Editing a nanobody against a Rhodococcus cupin domain protein

The surface that this nanobody covers on its target, a cupin domain-containing protein from an unclassified Rhodococcus, is made of β-strands and neighbouring loops, with both nonpolar and polar side chains on display.

Target sequence: MKIVRSSIKTVKGPQEWFTGDVYMDAVAAAPPPSRVSANMVHFMPGARTHWHRHSLGQTVFVTEGVGLCQRRGGPVEVIRPGDRVLFEADEEHWHGASPDRLMVHLAINEGDDNHDAVQWLTPVSDDEYAAAGSAE

Starting nanobody: QVQLQESGGGLVQPGGSLRLSCAASGTNVKHNDLGWYRQAPGKERELVASINFFGLTTYAESVEGRFTISRDNVKNTLYLQMNSLKPEDTAMYYCRDNIKHSWGQGTQVTVSS

Predicted structure:
Amino acid sequence: MKIVRSSIKTVKGPQEWFTGDVYMDAVAAAPPPSRVSANMVHFMPGARTHWHRHSLGQTVFVTEGVGLCQRRGGPVEVIRPGDRVLFEADEEHWHGASPDRLMVHLAINEGDDNHDAVQWLTPVSDDEYAAAGSAE
Amino acid sequence: QVQLQESGGGLVQPGGSLRLSCAASGTNVKHNDLGWYRQAPGKERELVASINFFGLTTYAESVEGRFTISRDNVKNTLYLQMNSLKPEDTAMYYCRDNIKHSWGQGTQVTVSS
């Protein structure tokens, strides 16, 4: 049993992965043979991931605020605390905060045989995001 | 283009130490997900040690307490300090950028009796 105390450092997410201000706290980095990792991700209003995919899928559990998510070719969905989003293997998607509210979620990822969990794609443009923000 | 160049391998006796280096270009070792992997003849490639975006490290059970992964952000170099080496550690060792999915060419470590 190992307890990691809450005094860990928050790290700002890089512009290669995010648009806007995003901050991340590590939760888990399981040693081999496990390939599980988990992070708390804090999106400031208007901030979001780039389009991306996970070869073994991703689970997102919303803990605070109001979020948005979308799969490629699908509608924008509003997500709220207690919601869990199950992105399927290789499903291109993005997620982030709404324009007026922050959003915080736990992200749970699994790495493949090469310990690869994610492939980052293009940014979500302001026009794509604004269309998402007007969705009901 | 990401380029990763390993060095520091060689022949060493059991109980000895080696320090592997991985010089990176086209990518940064700071705020990245990087790993050391190894492959012995006739075996599958395995993760030995990793350091993630946050600087958290993980180790294979077989090397826990003997190996240490670290990075030097100024030299843009990833390291693997290997202590108390055993014949079972004999393998080709590879550096990898796990975000860009880029491999080095490897450096041989041989631990002979």

Every structure and outcome here is computed rather than measured, with effects on binding inferred from how the predicted complexes score. Residues are numbered sequentially along each chain, without an antibody numbering scheme. Each design applies nanobody edits to the parent sequence, meaning the best one so far. The starting nanobody has no reliably predicted position on the target.

1. F54I/L56V/Y59V scores below the starting sequence. The edits replace two aromatic rings and a leucine in CDR2 with smaller, β-branched side chains. Neither sequence docks convincingly, so contacts cannot explain the difference.

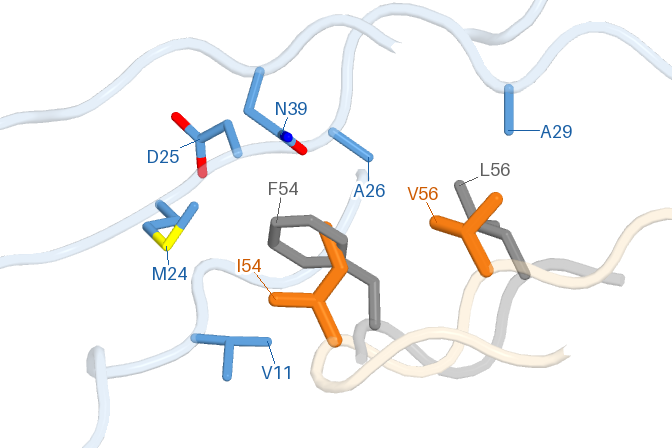
F54I and L56V are shown with old side chains in gray, new ones in orange, and target residues including V11, M24, A26 and N39 in blue. Dashes in these pictures mark polar contacts in a single prediction; only those that persist from model to model count as bonds in the text.

2. Y59E/R96M/I99M underperforms in silico. An acid enters CDR2, while flexible methionines replace a positive charge and a branched side chain in CDR3. The nanobody becomes more negative, but with its placement uncertain, the cause of the loss is unknown.

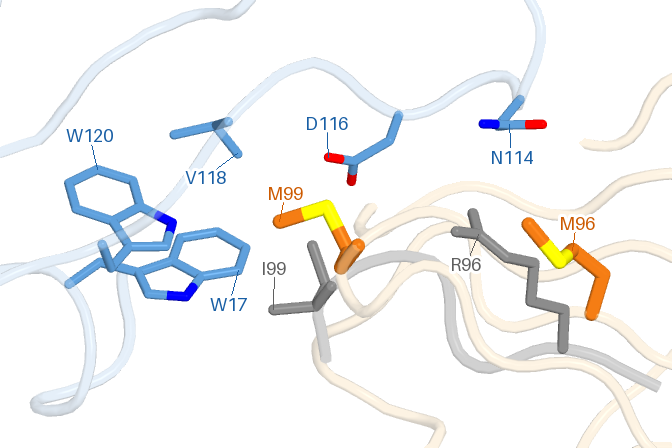
I99M and R96M are shown with target W17, N114, D116, V118 and W120.

3. R96T/N98R is disfavored by the calculation. In effect, the pair moves an arginine two places along CDR3 and leaves a small polar residue behind. Net charge is unchanged, and there are still no dependable contacts to interpret.

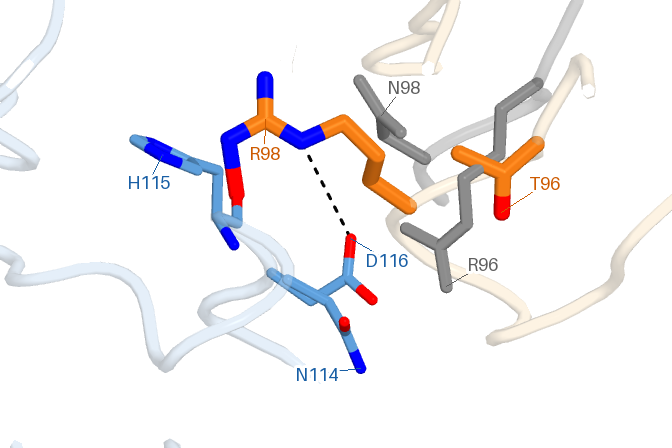
N98R and R96T are shown with target N114, H115 and D116.

4. F54L/L56Y/T58A is inferior by the score. CDR2 loses a ring at 54, gains one at 56 and gives up the hydroxyl at 58. The complex remains too uncertain to suggest a reason, and the starting nanobody is still the parent sequence.

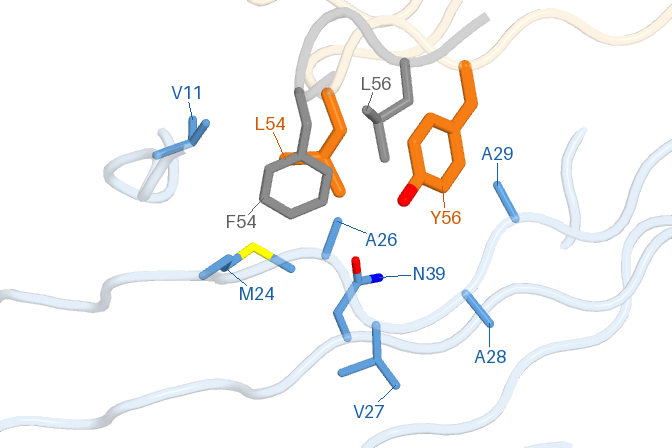
F54L and L56Y are shown with target V11, M24, A26, A29 and N39.

5. V29I/F53I outperforms the parent sequence by a wide margin in silico. The nanobody now takes a well-defined position, with I53 of CDR2 nestled against target V11, P14, W17 and M24. I29, in CDR1, makes no consistent contact with the target. A compact, branched side chain plausibly fits this hydrophobic cluster better than a phenyl ring, although I29 could contribute by shaping its own loop. Both edits are carried forward.

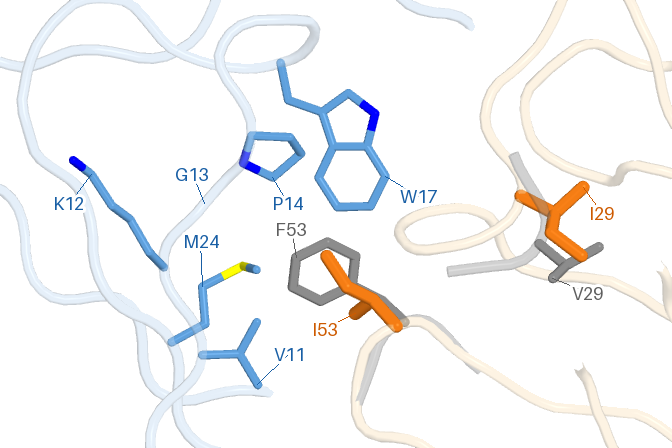
F53I and V29I are shown with target V11, P14, W17 and M24.

6. With I53S/N98I, the modelled interaction gets much weaker. The defined binding position is lost. Serine offers little nonpolar surface to the cluster that held I53, while isoleucine replaces an amide that grazed the polar target loop of N114, H115 and D116. Either mismatch could be responsible.

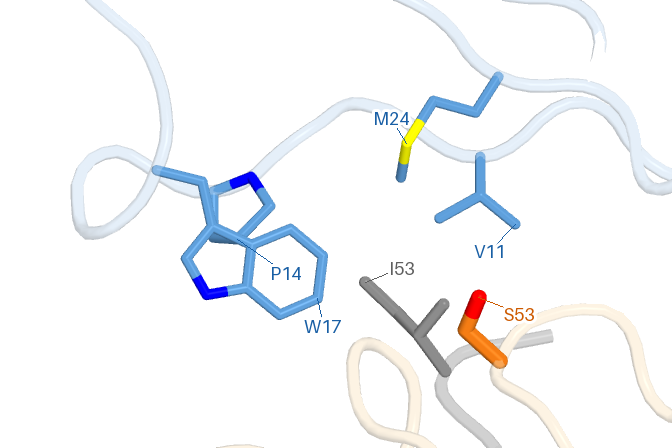
I53S is shown with target V11, P14, W17 and M24.

7. I53P/L56H/T58S scores far below the parent sequence. Proline constrains the backbone and reaches less far than I53. Histidine brings polarity where L56 brushed target A26 and A29, and serine lacks the methyl group of T58, which rested on target A29 and P31. The combined loss of nonpolar contact may be why the nanobody no longer docks reliably.

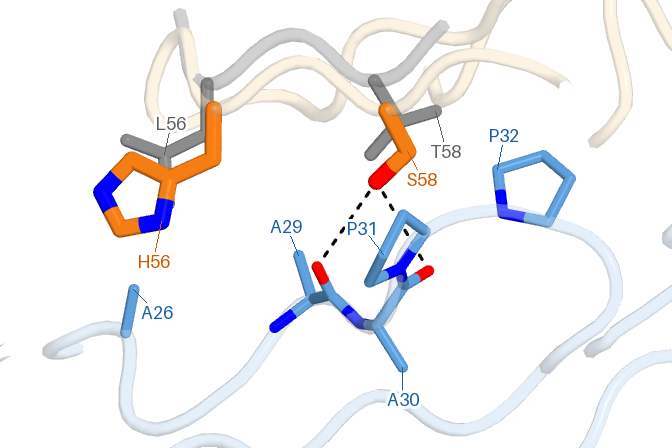
T58S and L56H are shown with target A26, A29, A30, P31 and P32.

8. The calculation strongly disfavors I53T/L56F/H101L. Threonine keeps the branching of I53 but puts a hydroxyl at a hydrophobic site, and phenylalanine adds bulk at 56. In CDR3, H101 lay against target D116 and hydrogen-bonded to the backbone of target V118, and leucine has no polar group to offer there. The placement becomes uncertain, and the three effects cannot be separated.

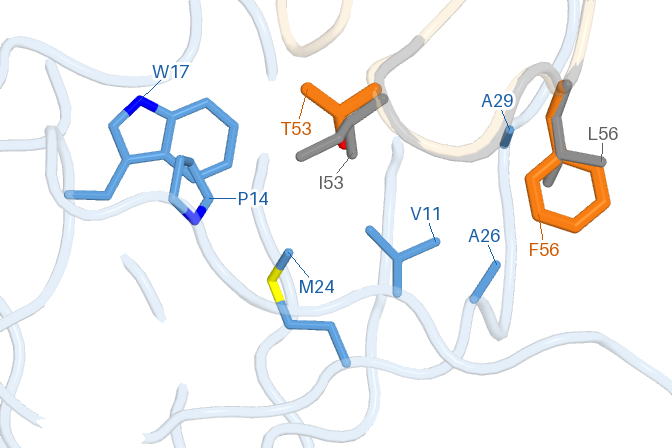
I53T and L56F are shown with target V11, P14, W17, M24, A26 and A29, the variant laid onto the parent sequence's pose.

9. R96K/N98S scores above the parent sequence. Lysine preserves the salt bridge from position 96 to target D116 and adds hydrogen bonds to the backbone of target N114 and H115. Where N98 only skimmed this loop, S98 hydrogen-bonds to the H115 backbone. Nanobody framework residue Y37 trades its bond to the target N114 backbone for packing against H115. Closer polar pairing with the loop probably accounts for the gain, and both edits join the parent sequence.

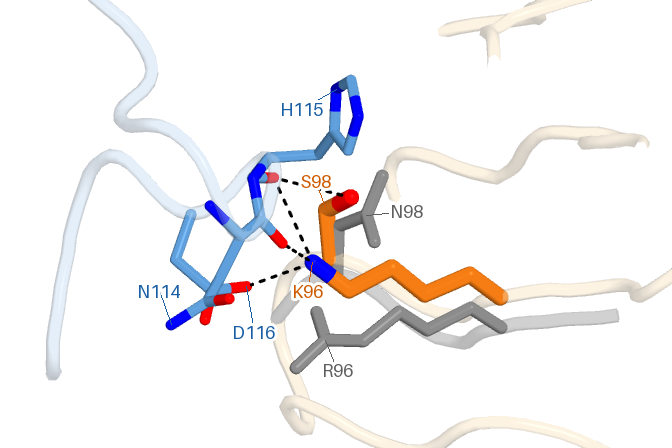
R96K and N98S are shown with target N114, H115 and D116.

10. F54V/I99T/H101Y underperforms heavily in silico. In the parent sequence, F54 spreads across target V11, M24, D25, A26 and N39, I99 leans on target W17, and H101 hydrogen-bonds to target D116, Q119 and the V118 backbone. Shrinking two hydrophobic side chains and enlarging the histidine may disturb all three sites, and no credible docking remains.

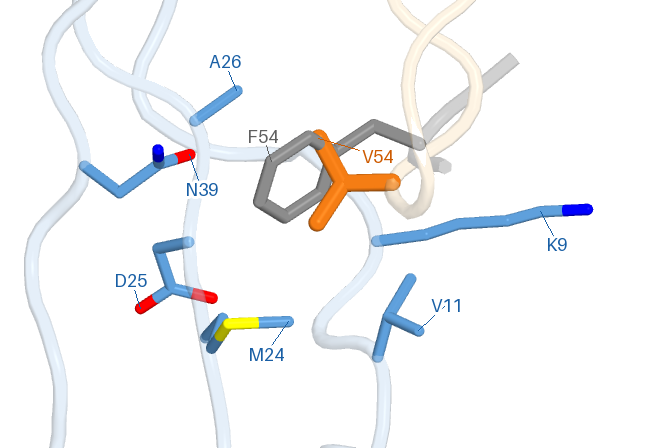
F54V is shown with target V11, M24, D25, A26 and N39.

11. N52Q/F54Q is far inferior by the score. Q52 reaches more of the target than N52 did, but only lightly. Q54 still meets target V11, M24 and A26 and hydrogen-bonds to N39, while losing D25. Nanobody L56 gains packing against target A26 and A28, and T58 bonds to the target A29 backbone. These additions do not explain the drop, which may reflect a polar amide replacing a ring on a largely nonpolar surface.

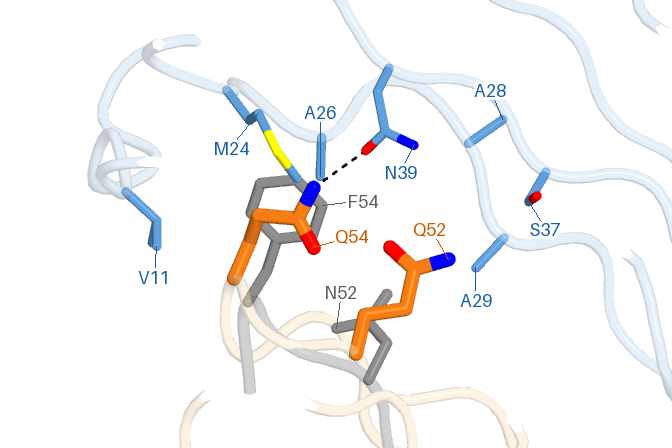
F54Q and N52Q are shown with target V11, M24, A26, A29 and N39.

12. With L56I/K96R/S98R, the modelled interaction gets stronger. The restored R96 keeps the salt bridge to target D116 and lies against N114, giving up lysine's backbone bonds. R98 retains serine's bond to the target H115 backbone and also packs against that residue, while I56 lightly touches target A29 as well as A26. Nanobody Y37 returns from target H115 to its N114 backbone bond, and H101 gains packing against target Q119 but loses its bond to D116. Arginine at 98 plausibly suits a loop with a nearby acid. It also appeared in design 3, but without R96 or I53. All three edits are kept.

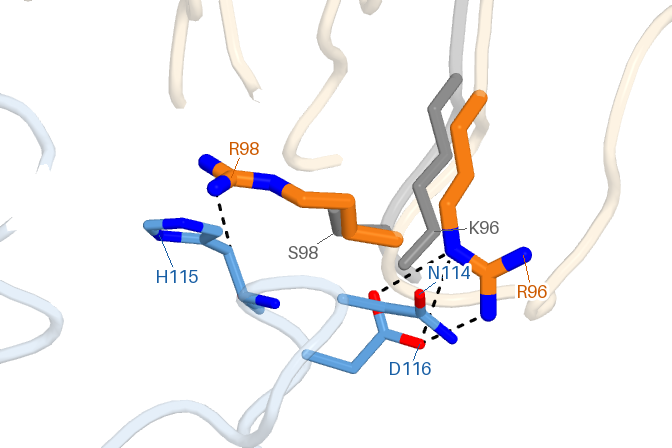
K96R and S98R are shown with target N114, H115 and D116.

13. H31V/R96N is sharply disfavored by the calculation. Valine removes the CDR1 ring that rested on target P14, and the short, neutral asparagine cannot form a salt bridge with target D116. Either loss could explain why the predicted complex becomes unreliable.

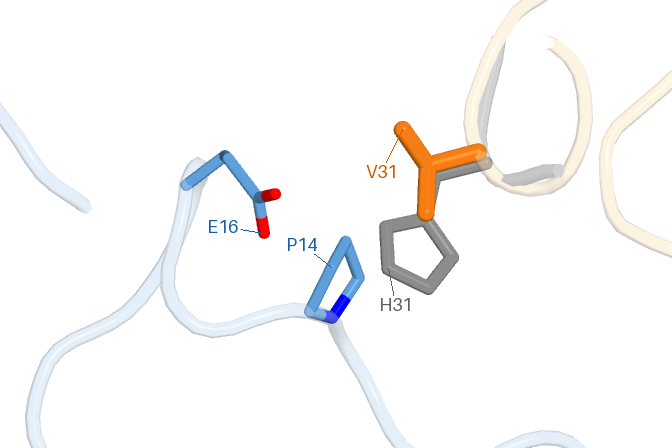
H31V is shown with target P14 and E16.

14. F54Y/Y59F/R96L scores far below the parent sequence. The nanobody docks differently: Y54 leaves target V11, D25 and A26, sits against F18, M24, N39 and W120, and hydrogen-bonds to target Q58 and N109. L96 meets target P32 instead of pairing with D116, and F59 loses the light contact of Y59 with target P31 and P32. The missing charge, the new hydroxyl at 54, or both may drive the shift.

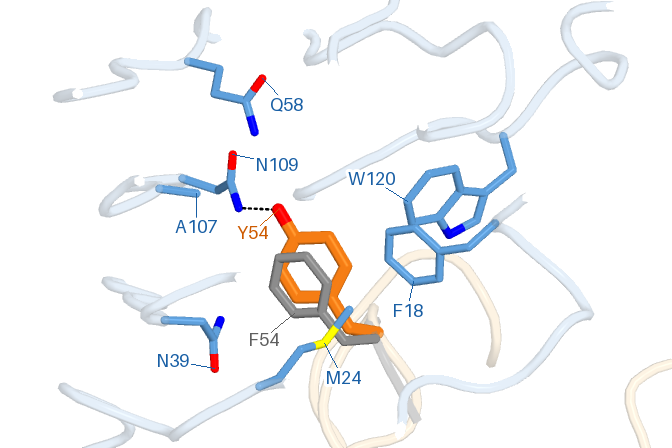
F54Y is shown with target F18, M24, N39, Q58, N109 and W120, the old binder laid onto the new pose.

15. I53F/F54Y/I99K makes the modelled interaction much weaker. F53 keeps target V11, P14 and W17 but loses M24. Y54 retains the contacts of F54 and adds a hydrogen bond to target N39, while K99 lies along target W17 and V118. So little contact is lost that the size of the drop is hard to explain. A poorer fit at 53, or the cost of shielding a hydroxyl and a charge from water, may contribute.

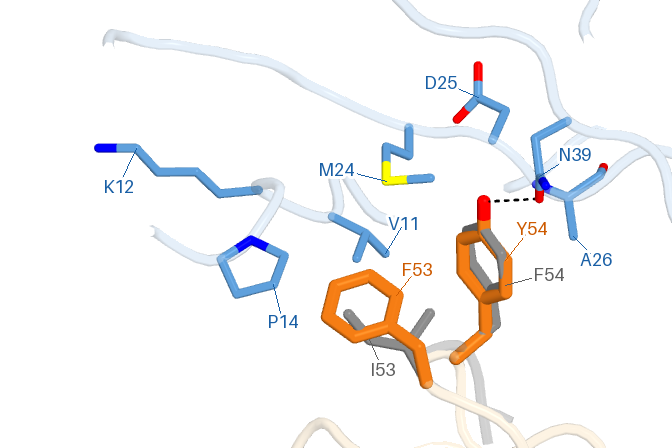
F54Y and I53F are shown with target V11, P14, M24, D25, A26 and N39.

16. T58M/Y59D underperforms the parent sequence in silico. Methionine extends threonine's contact with target A29 and P31 to include A30 and P32, whereas D59 loses P31 and only grazes P32. An acid beside these prolines may cost more than the added packing returns, though the flexible methionine could also be at fault.

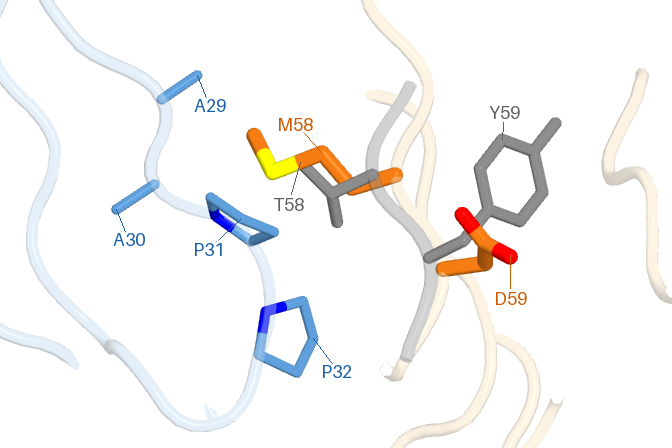
T58M and Y59D are shown with target A29, A30, P31 and P32.

17. F54A/H101R is inferior by the score. Alanine reduces the broad footprint of F54 to a faint contact with target V11. R101 keeps the bond to the target V118 backbone and gains a salt bridge to D116, but loses Q119. The decline is smaller than in the designs that put valine, glutamine or tyrosine at 54, so the salt bridge may compensate, or their accompanying edits may have done much of the harm.

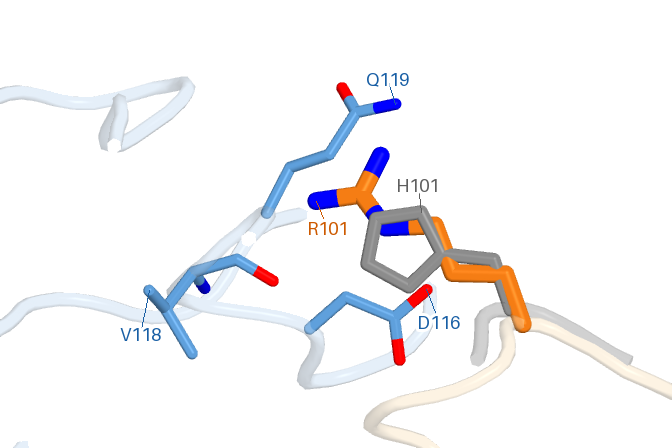
H101R is shown with target D116, V118 and Q119.

18. I53L/I99Y scores below the parent sequence. Leucine holds on to target V11, W17 and M24 but misses P14, while Y99 keeps target W17 and adds V118. Since leucine and isoleucine are the same size, the position of the branch may matter, although the bulkier tyrosine could equally be responsible.

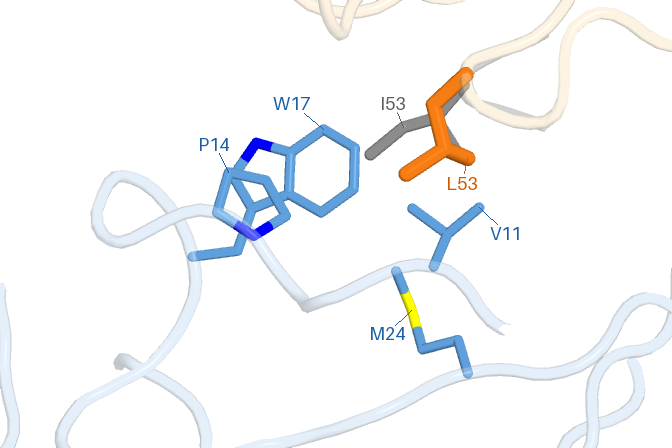
I53L is shown with target V11, P14, W17 and M24.

The best sequence overall is design 12, which scores far above the start and has a confidently predicted interface. Its net edits are V29I/F53I/L56I/N98R.

Final nanobody: QVQLQESGGGLVQPGGSLRLSCAASGTNIKHNDLGWYRQAPGKERELVASINIFGITTYAESVEGRFTISRDNVKNTLYLQMNSLKPEDTAMYYCRDRIKHSWGQGTQVTVSS

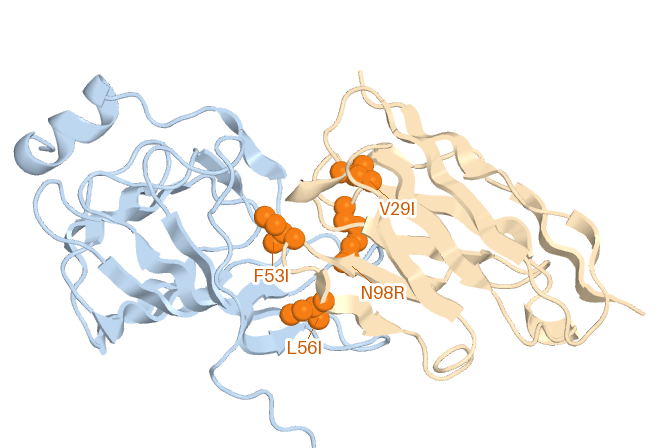
The final complex is shown with the target in pale blue, the nanobody in pale orange, and the side chains that differ from the start as orange spheres.

The predictions favor a binder that meets this target with two kinds of chemistry, though every preference is inferred from edits made in groups. On the nonpolar side, they favor isoleucine at 53 against target V11, P14, W17 and M24, and phenylalanine at 54 across target V11, M24, D25, A26 and N39. Support comes from aliphatic I99 on target W17, the H31 ring on target P14, compact T58 on target A29 and P31, and framework L47 on target P32 and H115.

On the polar side, they favor arginine or lysine at 96 to pair with target D116. Hydrogen-bonding residues surround that bridge: Y37 for the target N114 backbone, R98 for the H115 backbone, and H101 for Q119 and the V118 backbone.

The calculation disfavors designs that remove the charge at 96, put a small polar residue, proline or a phenyl ring at 53, or replace F54, I99 or H101. Extra contacts alone are a poor guide, since several designs gain them and still weaken the modelled interaction.